# Reading changes to a nanobody against RecX

The target is the regulatory protein RecX from Nitrospirota: MTSSSRLKVSSPQRTSGGLVEILAEARVKRSLELTGSPAEIKTAAIRLLSYRARSRKELAEKLQLKGFDRRQIEEVIKLLETAGLINDRALAADLLRYAVERKSLGAKGIRMFLAGRGIDRELIDKTMAGHSPESEENAALGFAEKKLRTLKKYPPDVVKRKLWGMLQRRGFSSGVIHKTISSVL

The starting nanobody, numbered sequentially along its chain: QVQLVESGGGLAQAGGSLRLSCAASGRTSSINLVAWFRQPPGKEREFVAAGIWRDGSTYYADSVKGRFTISRDNAKNTVYLQMNSLKPEDTAVYYCAALVSSGGGGPPGSNYWGQGTQVTVSS

Predicted complex (target, then binder):
């Protein structure tokens, strides 16, 4: 009675099948797949940072797309953080300030903006801790008053619907949108 | 605010040398690095060299390594690019840029840029 099926380990050996030869070939192949030394990774990172400040995550992702080794990327990023060239806390604070002052975003919109720049969830939460409901209400009101100048050509029900959509896309909460529309219409 | 002004561009012969200057003013204590970029005619802006403000380490594009040297005069808040063994392909507008800490007035992560200085290398 022959066995039904045997699982075959398909790991053909080129020569004597020595484990040392297999490991040496794997090590050589791994070395050939690496695209740069730590110095090359650091130079690429500085080039990317020279265009603009970047979060740790954004920089790591761009370096991975260039084909650099993940472990070496992490080592370089740690050195750059220690040197102050990457500072996600400072970047997050700057992004919040810009989002509030220049983009008129609601709280959800601000969170998406920070996340899109690679700020992690925990740091977004810490950064947003100082962002008040009053600040969100003031931003919504300011945006709405500005847009009403161009929207008054429409019937009132159209104005309400358009303004609601604009505020919603900017990440304002429904409660803030209701209050804002009630205040300006 | 940080303001950057380049100078020292001009006409050179192939094999010659030029020294560019990037004078920084304003809140220069916030500078983390200064970099040189160049834009050849009809091409995109490309990285040339960078100097880290705190520790003075330097980085170069492969095309200029060994020929160009970035340096800094802390007393004058000025970064230099010494360009030796110039080639016609080094012809470009050269810009300096500064990466600063947060607290600037512009879009987040924006670097400050100078106006550029023309370098022309004839054969």
């Amino acid at each position: 009675m022959t066995s039904s099926s045997r699982l075959k380990v398909s790991s053909p050996q080129r020569t004597s099948g020595g484990l040392v030869e297999i490991l040496a070939e794997a090590r050589v192949k791994r070395s050939l797949e690496l695209t740069g030394s730590p110095a090359e990774i650091k130079t690429a990172a500085i080039r990317l940072l020279s265009y603009r400040a970047r979060s740790r995550k954004e920089l790591a992702e761009k370096l991975q797309l260039k084909g650099f080794d993940r472990r070496q990327i992490e080592e370089v990023i740690k050195l750059l953080e220690t040197a102050g060239l990457i500072n996600d806390r400072a970047l997050a604070a700057d992004l919040l300030r810009y989002a509030v002052e220049r983009k008129s975003l609601g709280a959800k919109g601000i969170r998406m903006f920070l996340a899109g720049r690679g700020i992690d969830r925990e740091l977004i939460d810490k950064t947003m801790a100082g962002h008040s409901p009053e600040s969100e209400e003031n931003a919504a009101l300011g945006f709405a008053e500005k847009k009403l100048r161009t929207l008054k050509k429409y019937p009132p029900d159209v104005v309400k619907r358009k303004l609601w959509g604009m505020l919603q896309r900017r990440g304002f909460s429904s409660g803030v949108i209701h209050k804002t529309i009630s205040s300006v219409l | 605010q940080v303001q950057l002004v380049e100078s020292g561009g001009g006409l050179a012969q192939a094999g010659g040398s030029l020294r560019l200057s990037c004078a920084a003013s304003g809140r220069t204590s916030s500078i983390n690095l200064v970099a040189w970029f160049r834009q050849p005619p009809g091409k995109e802006r490309e990285f040339v060299a960078a100097g880290i403000w705190r520790d003075g380490s330097t980085y170069y594009a492969d095309s200029v390594k060994g020929r160009f040297t970035i340096s800094r005069d802390n007393a004058k808040n000025t970064v230099y690019l010494q360009m030796n063994s110039l080639k016609p392909e080094d012809t470009a507008v050269y810009y300096c840029a500064a990466l600063v800490s947060s607290g600037g007035g512009g879009p987040p992560g924006s670097n400050y840029w100078g106006q550029g200085t023309q370098v022309t290398v004839s054969s």

All structures here are computed, and every verdict on binding is a prediction rather than a measurement.

## G103A + G109E

What happens when two CDR3 glycines acquire side chains?

Prediction: The candidate ranks worse than the start. G109 forms a backbone hydrogen bond with the target's A53, whereas E109 loses it and only grazes R52, Y98 and R117. A103 gives up a faint touch on target D94 and R97. The lost bond is a plausible cause.

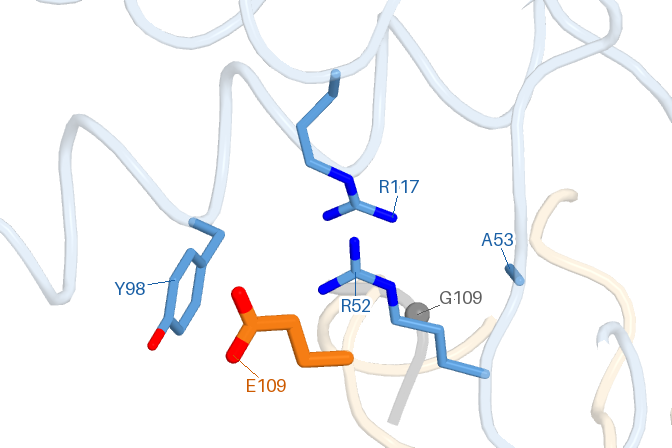
G109E near target R52, A53, Y98 and R117, with the old side chain gray, the new one orange and target residues blue. In every panel, a dashed line is a polar contact in that particular model; the text goes by what most predictions agree on, which may be fewer bonds.

## Y59D + L99V

Can aspartate in CDR2 and valine in CDR3 stand in for larger residues?

Prediction: A large loss, with no reliable pose. Y59 normally lies against the target's helical K42, T43 and I46, and L99 against its A53. Both replacements are shorter and probably cover less of these surfaces.

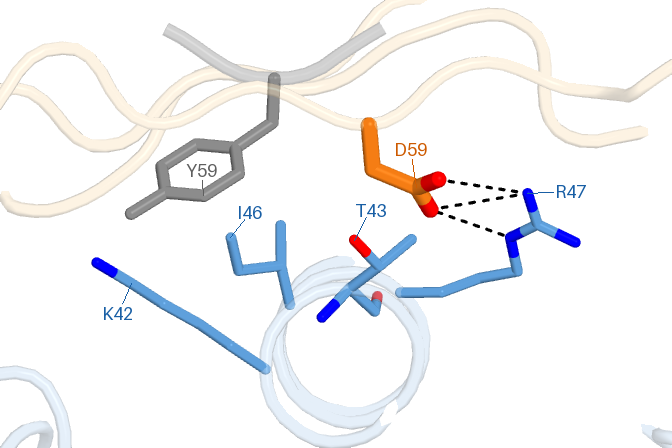
Y59D beside target K42, T43, I46 and R47.

## I52L + N111Y

How does an isomer swap in CDR2 fare alongside a new ring in CDR3?

Prediction: It ranks far worse, and the binder cannot be placed with confidence. Beforehand, I52 rests on target L85, and N111 hydrogen-bonds to the backbone of target L49, S50 and Y51. Tyrosine may be too bulky for that spot.

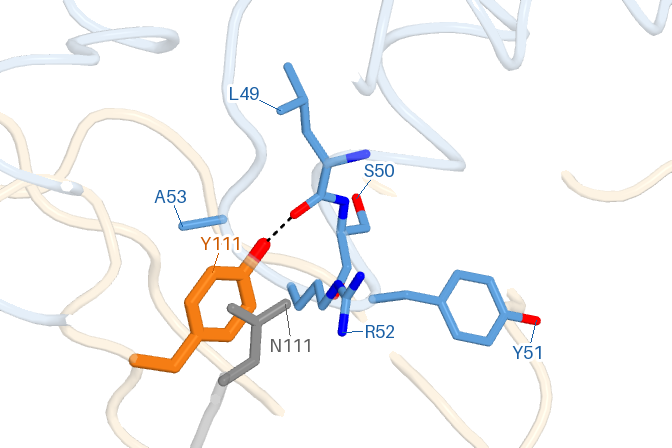
N111Y with target residues L49 to A53.

## L33K + N111R

What do two positive charges bring?

Prediction: Predicted affinity is much lower, and the pose is uncertain. Lysine puts a charge where L33, in CDR1, meets the target's I46, S50 and L85, a largely greasy patch. Arginine replaces the compact amide at 111. Either could be responsible.

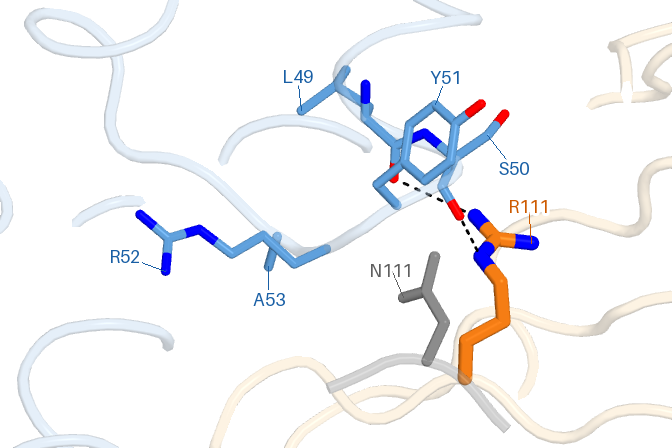
N111R with target residues L49 to A53.

## N32I + N111T

What if two asparagines become branched residues?

Prediction: The ranking is about unchanged, so the start remains the best design so far. I32, in CDR1, leans on target L85 as N32 does. T111 bonds to the backbone of target R52 instead of L49 to Y51, so this position seems to tolerate another small residue.

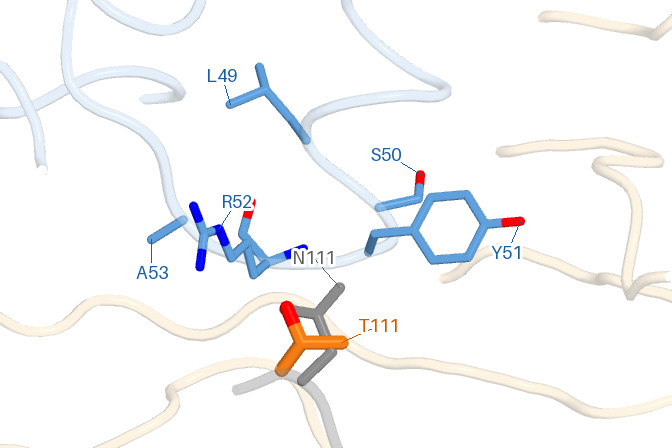
N111T with target residues L49 to A53.

## N32I + S110D

And the same isoleucine paired with an acid in CDR3?

Prediction: A gain, and both changes are carried forward. I32 again meets target L85, a natural hydrophobic partner. S110 has no lasting contact, while D110 brushes the target's Y51 and R52. Since N32I also appears in the neutral candidate, attraction between D110 and R52 is a tempting explanation, though no salt bridge is seen.

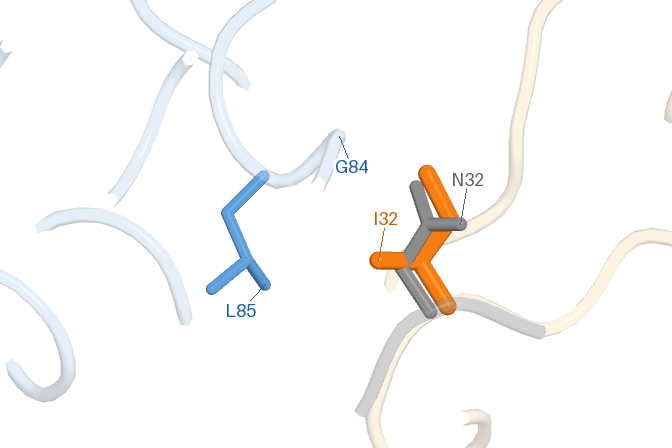
N32I beside target G84 and L85.

## A35T + A50R

What follows from enlarging two alanines, in CDR1 and CDR2?

Prediction: Against the new best design so far, the loss is large, and no dependable pose emerges. Both alanines lightly touch the target's S50, and the binder's A50 also touches I46. There may be little room against this helix.

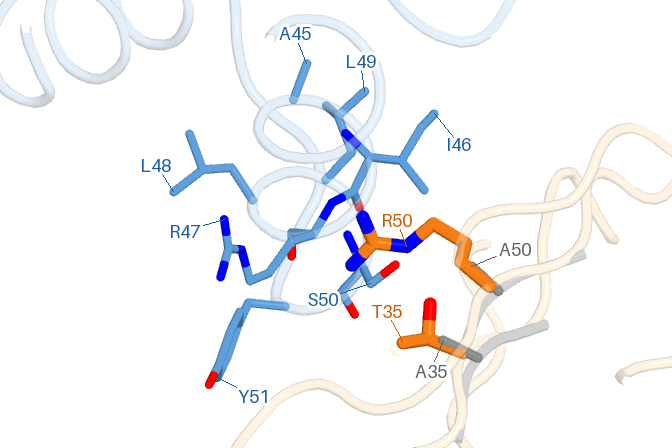
A50R + A35T laid onto the earlier design's pose, with target residues A45 to Y51.

## P108L + G109E

How does CDR3 respond to replacing its proline-glycine pair?

Prediction: The candidate ranks much worse and lacks a trustworthy pose. P108 sits against target L95 and Y98, while G109 here just skims R52 and R117. Proline restricts the backbone and glycine permits unusual angles, so replacing both may reshape the loop.

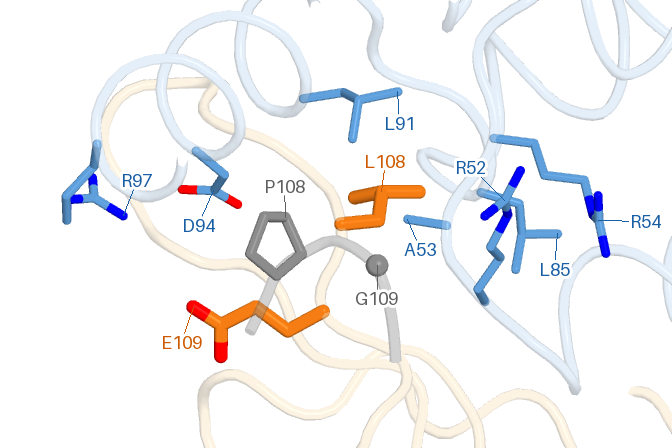
P108L + G109E laid onto the earlier design's pose, with target R52, A53, R54, L85, L91, D94 and R97.

## L99R + N111A

What if one CDR3 side chain grows while another shrinks?

Prediction: Predicted affinity is higher, making this the best design so far. L99 contacts only target A53, but R99 stretches along L49, S50, R52 and A53 and hydrogen-bonds to the L49 backbone. A111 gives up the asparagine's bonds to L49 and S50 and pairs backbone to backbone with target Y51. Arginine seems to inherit part of asparagine's job, perhaps using space that alanine frees.

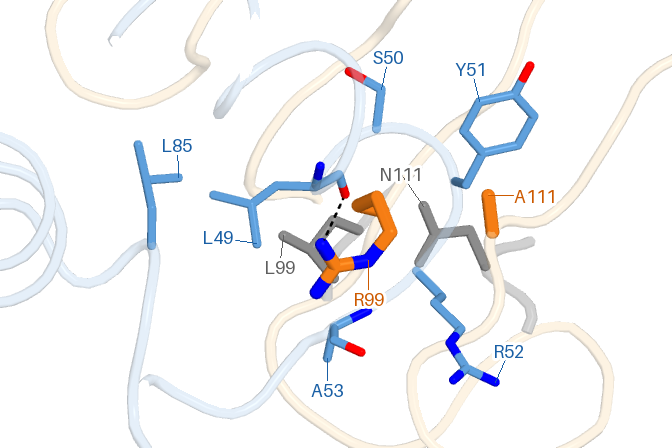
L99R + N111A with target L49 to A53 and L85.

## A50P + S102D

What comes of a proline in CDR2 and another acid in CDR3?

Prediction: A steep loss. S102 hydrogen-bonds to the target's D94, while D102 hardly touches it, as might be expected of like charges. P50 loses alanine's light contact with target I46 and S50 and may distort its own strand. The binder's W113 also leaves target Y51.

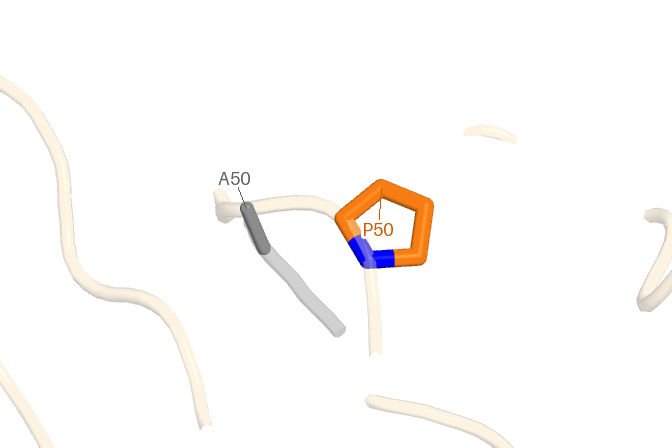
A50P, with the old binder laid onto the new pose and no target residue close enough to draw.

## R54A + Y59L

How does CDR2 do with two smaller, nonpolar residues?

Prediction: It ranks worse. A54 gains a contact with target A83 where R54 has no steady partner, and L59 meets the same K42, T43 and I46 as tyrosine. The contacts do not explain the loss, though a broad ring may cover the helix better.

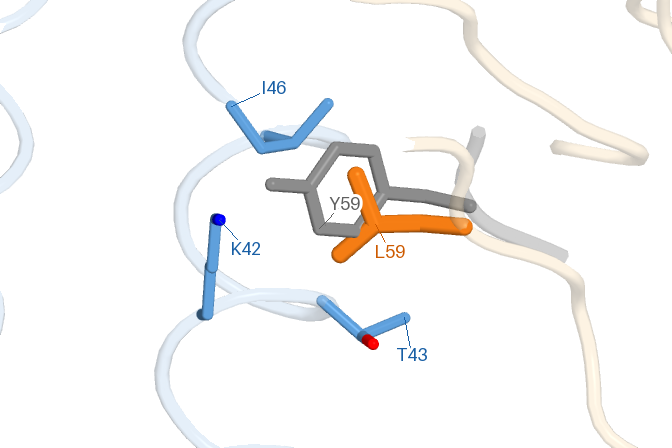
Y59L against target K42, T43 and I46.

## R99W + G103A

What about tryptophan at 99 and alanine at 103?

Prediction: Predicted affinity is far lower. W99 keeps the target's R52 and A53 and reaches L85, but loses S50 and the hydrogen bond to L49. A103 drops the backbone bond that G103 now makes to target D94. Added bulk apparently cannot replace these bonds.

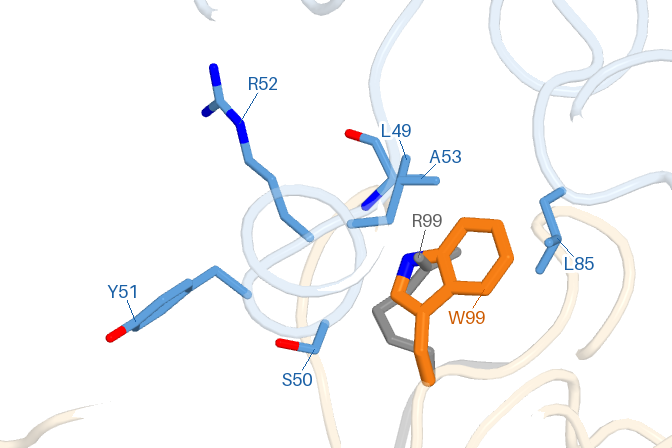
R99W with target L49 to A53 and L85.

## R99I + D110N

What happens when two opposite charges in CDR3 are removed?

Prediction: The candidate ranks far worse, with its placement left uncertain. Isoleucine's side chain cannot supply arginine's bond to target L49, and N110 lacks the charge that D110 holds near target R52. Their shares of the loss cannot be separated.

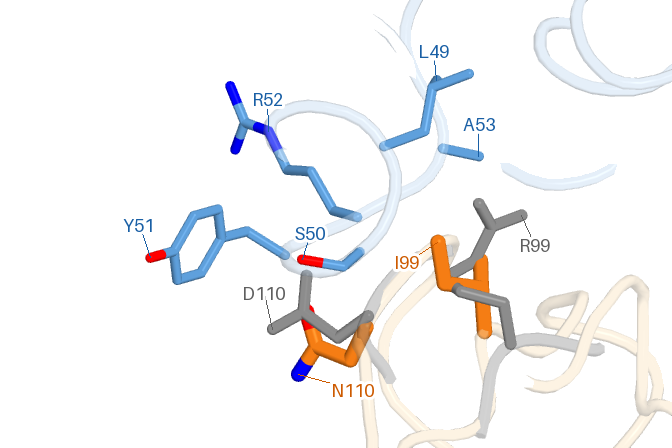
R99I + D110N with target residues L49 to A53.

## I52G + P107G

What do new glycines in CDR2 and CDR3 do?

Prediction: The pair ranks better and joins the best design so far. G52 gives up isoleucine's contact with target L85, and G107 grazes target Y98 just as proline does. Meanwhile, the binder's L33 gains packing on target I46 and L49. Less bulk or more flexibility may let it settle against the helix.

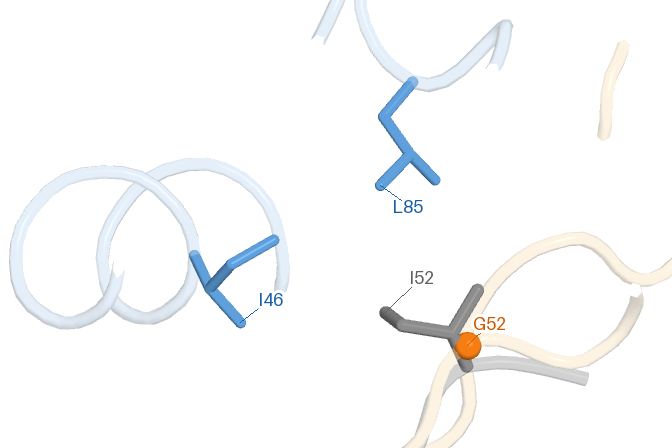
I52G near target I46 and L85.

## L33I + G109S

How much do a shifted branch and a small polar side chain matter?

Prediction: Predicted affinity is lower. L33 covers the target's I46, L49 and S50, whereas I33 meets L49 and L85. S109 keeps glycine's backbone bond to target A53 and adds packing there, but neighboring P108 loses target D94 and L95. Both changes may disturb a close fit.

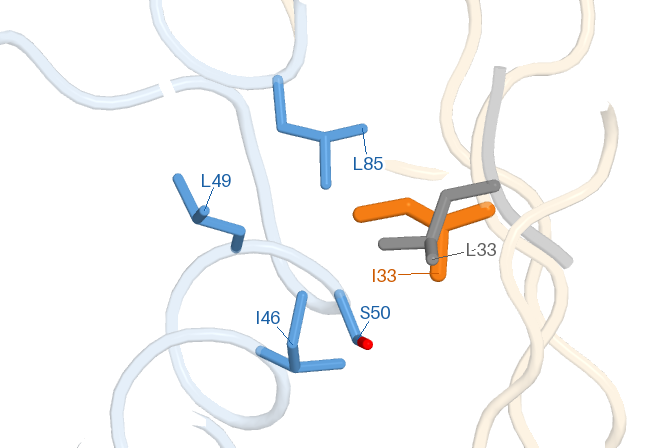
L33I with target I46, L49, S50 and L85.

## I32V + A50Y

What results from trimming position 32 and enlarging position 50?

Prediction: A large loss, without a credible pose. Valine shortens the side chain resting on target L85, and tyrosine puts a ring where alanine just reaches target I46 and S50. Crowding is plausible, since all three replacements of the binder's A50 accompany large losses, though none is tested alone.

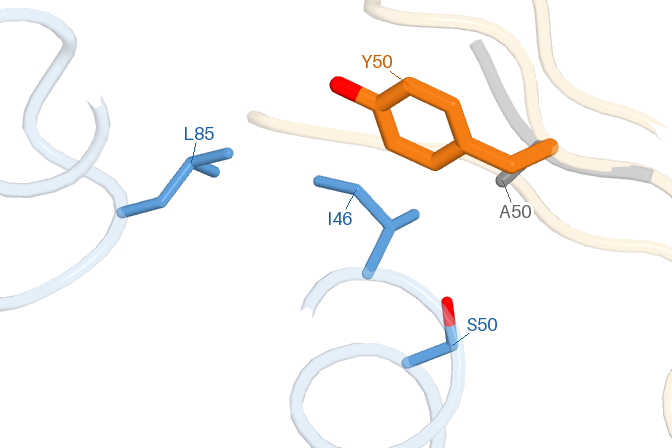
A50Y near target I46, S50 and L85.

## R99S + G106Y

How does CDR3 fare with serine at 99 and tyrosine at 106?

Prediction: It ranks worse. S99 retains the hydrogen bond to target L49 but none of arginine's packing on L49, S50, R52 and A53. Y106, like glycine, only skims target Y98. This suggests that arginine's length matters as well as its bond.

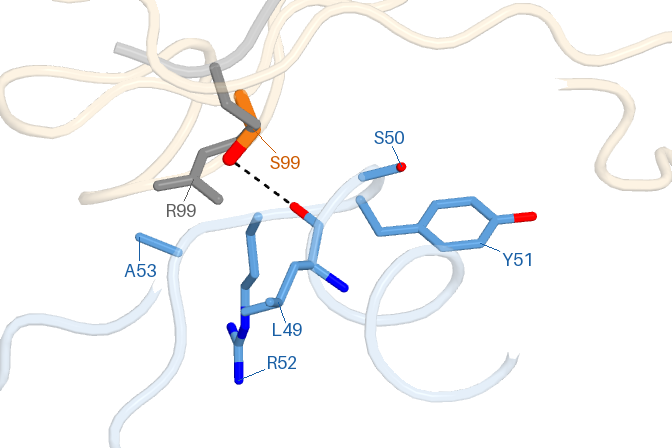
R99S with target residues L49 to A53.

## What RecX wants from a binder

The best design overall carries N32I + I52G + L99R + P107G + S110D + N111A. It ranks far better than the start, and its modelled interface is confident.

Its sequence: QVQLVESGGGLAQAGGSLRLSCAASGRTSSIILVAWFRQPPGKEREFVAAGGWRDGSTYYADSVKGRFTISRDNAKNTVYLQMNSLKPEDTAVYYCAARVSSGGGGGPGDAYWGQGTQVTVSS

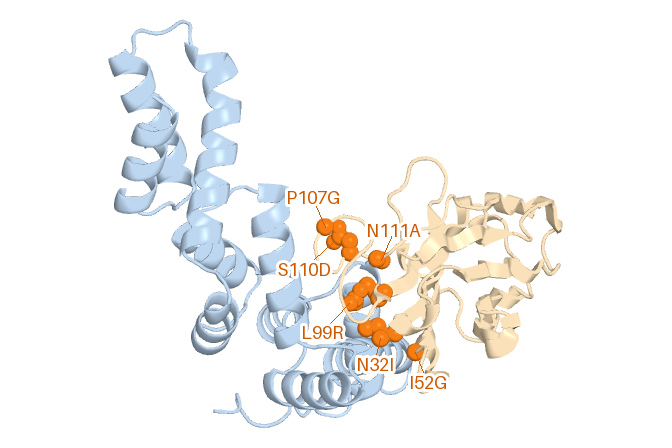
The final complex, with the target pale blue, the binder pale orange and side chains that differ from the start as orange spheres.

The predictions favor hydrophobic and aromatic cover along the target helix from K42 to Y51. The binder's Y59 lies on K42, T43 and I46, and its L33 on I46, L49 and S50. In the framework, F47 meets R47, F37 meets S50 and Y51, and W113 meets Y51. Nearby, the binder's I32 rests on target L85.

Where that helix runs into a loop, the predictions favor hydrogen bonds to the target's backbone. Binder position 99 does best with a long, flexible donor, arginine, reaching L49, while the small A111 and G109 pair with Y51 and A53. An acid at 110 appears welcome near target R52. Further along, the binder's G103 bonds to D94, and its P108 packs on D94, L95 and Y98.

Because every change comes in a pair, the cautions are inferences. The predictions favor keeping binder positions 35, 50, 52 and 111 small and leaving G103, P108 and G109 intact. They argue against a charge at 33, an acid at 102, shorter residues at 59 and purely hydrophobic replacements for R99.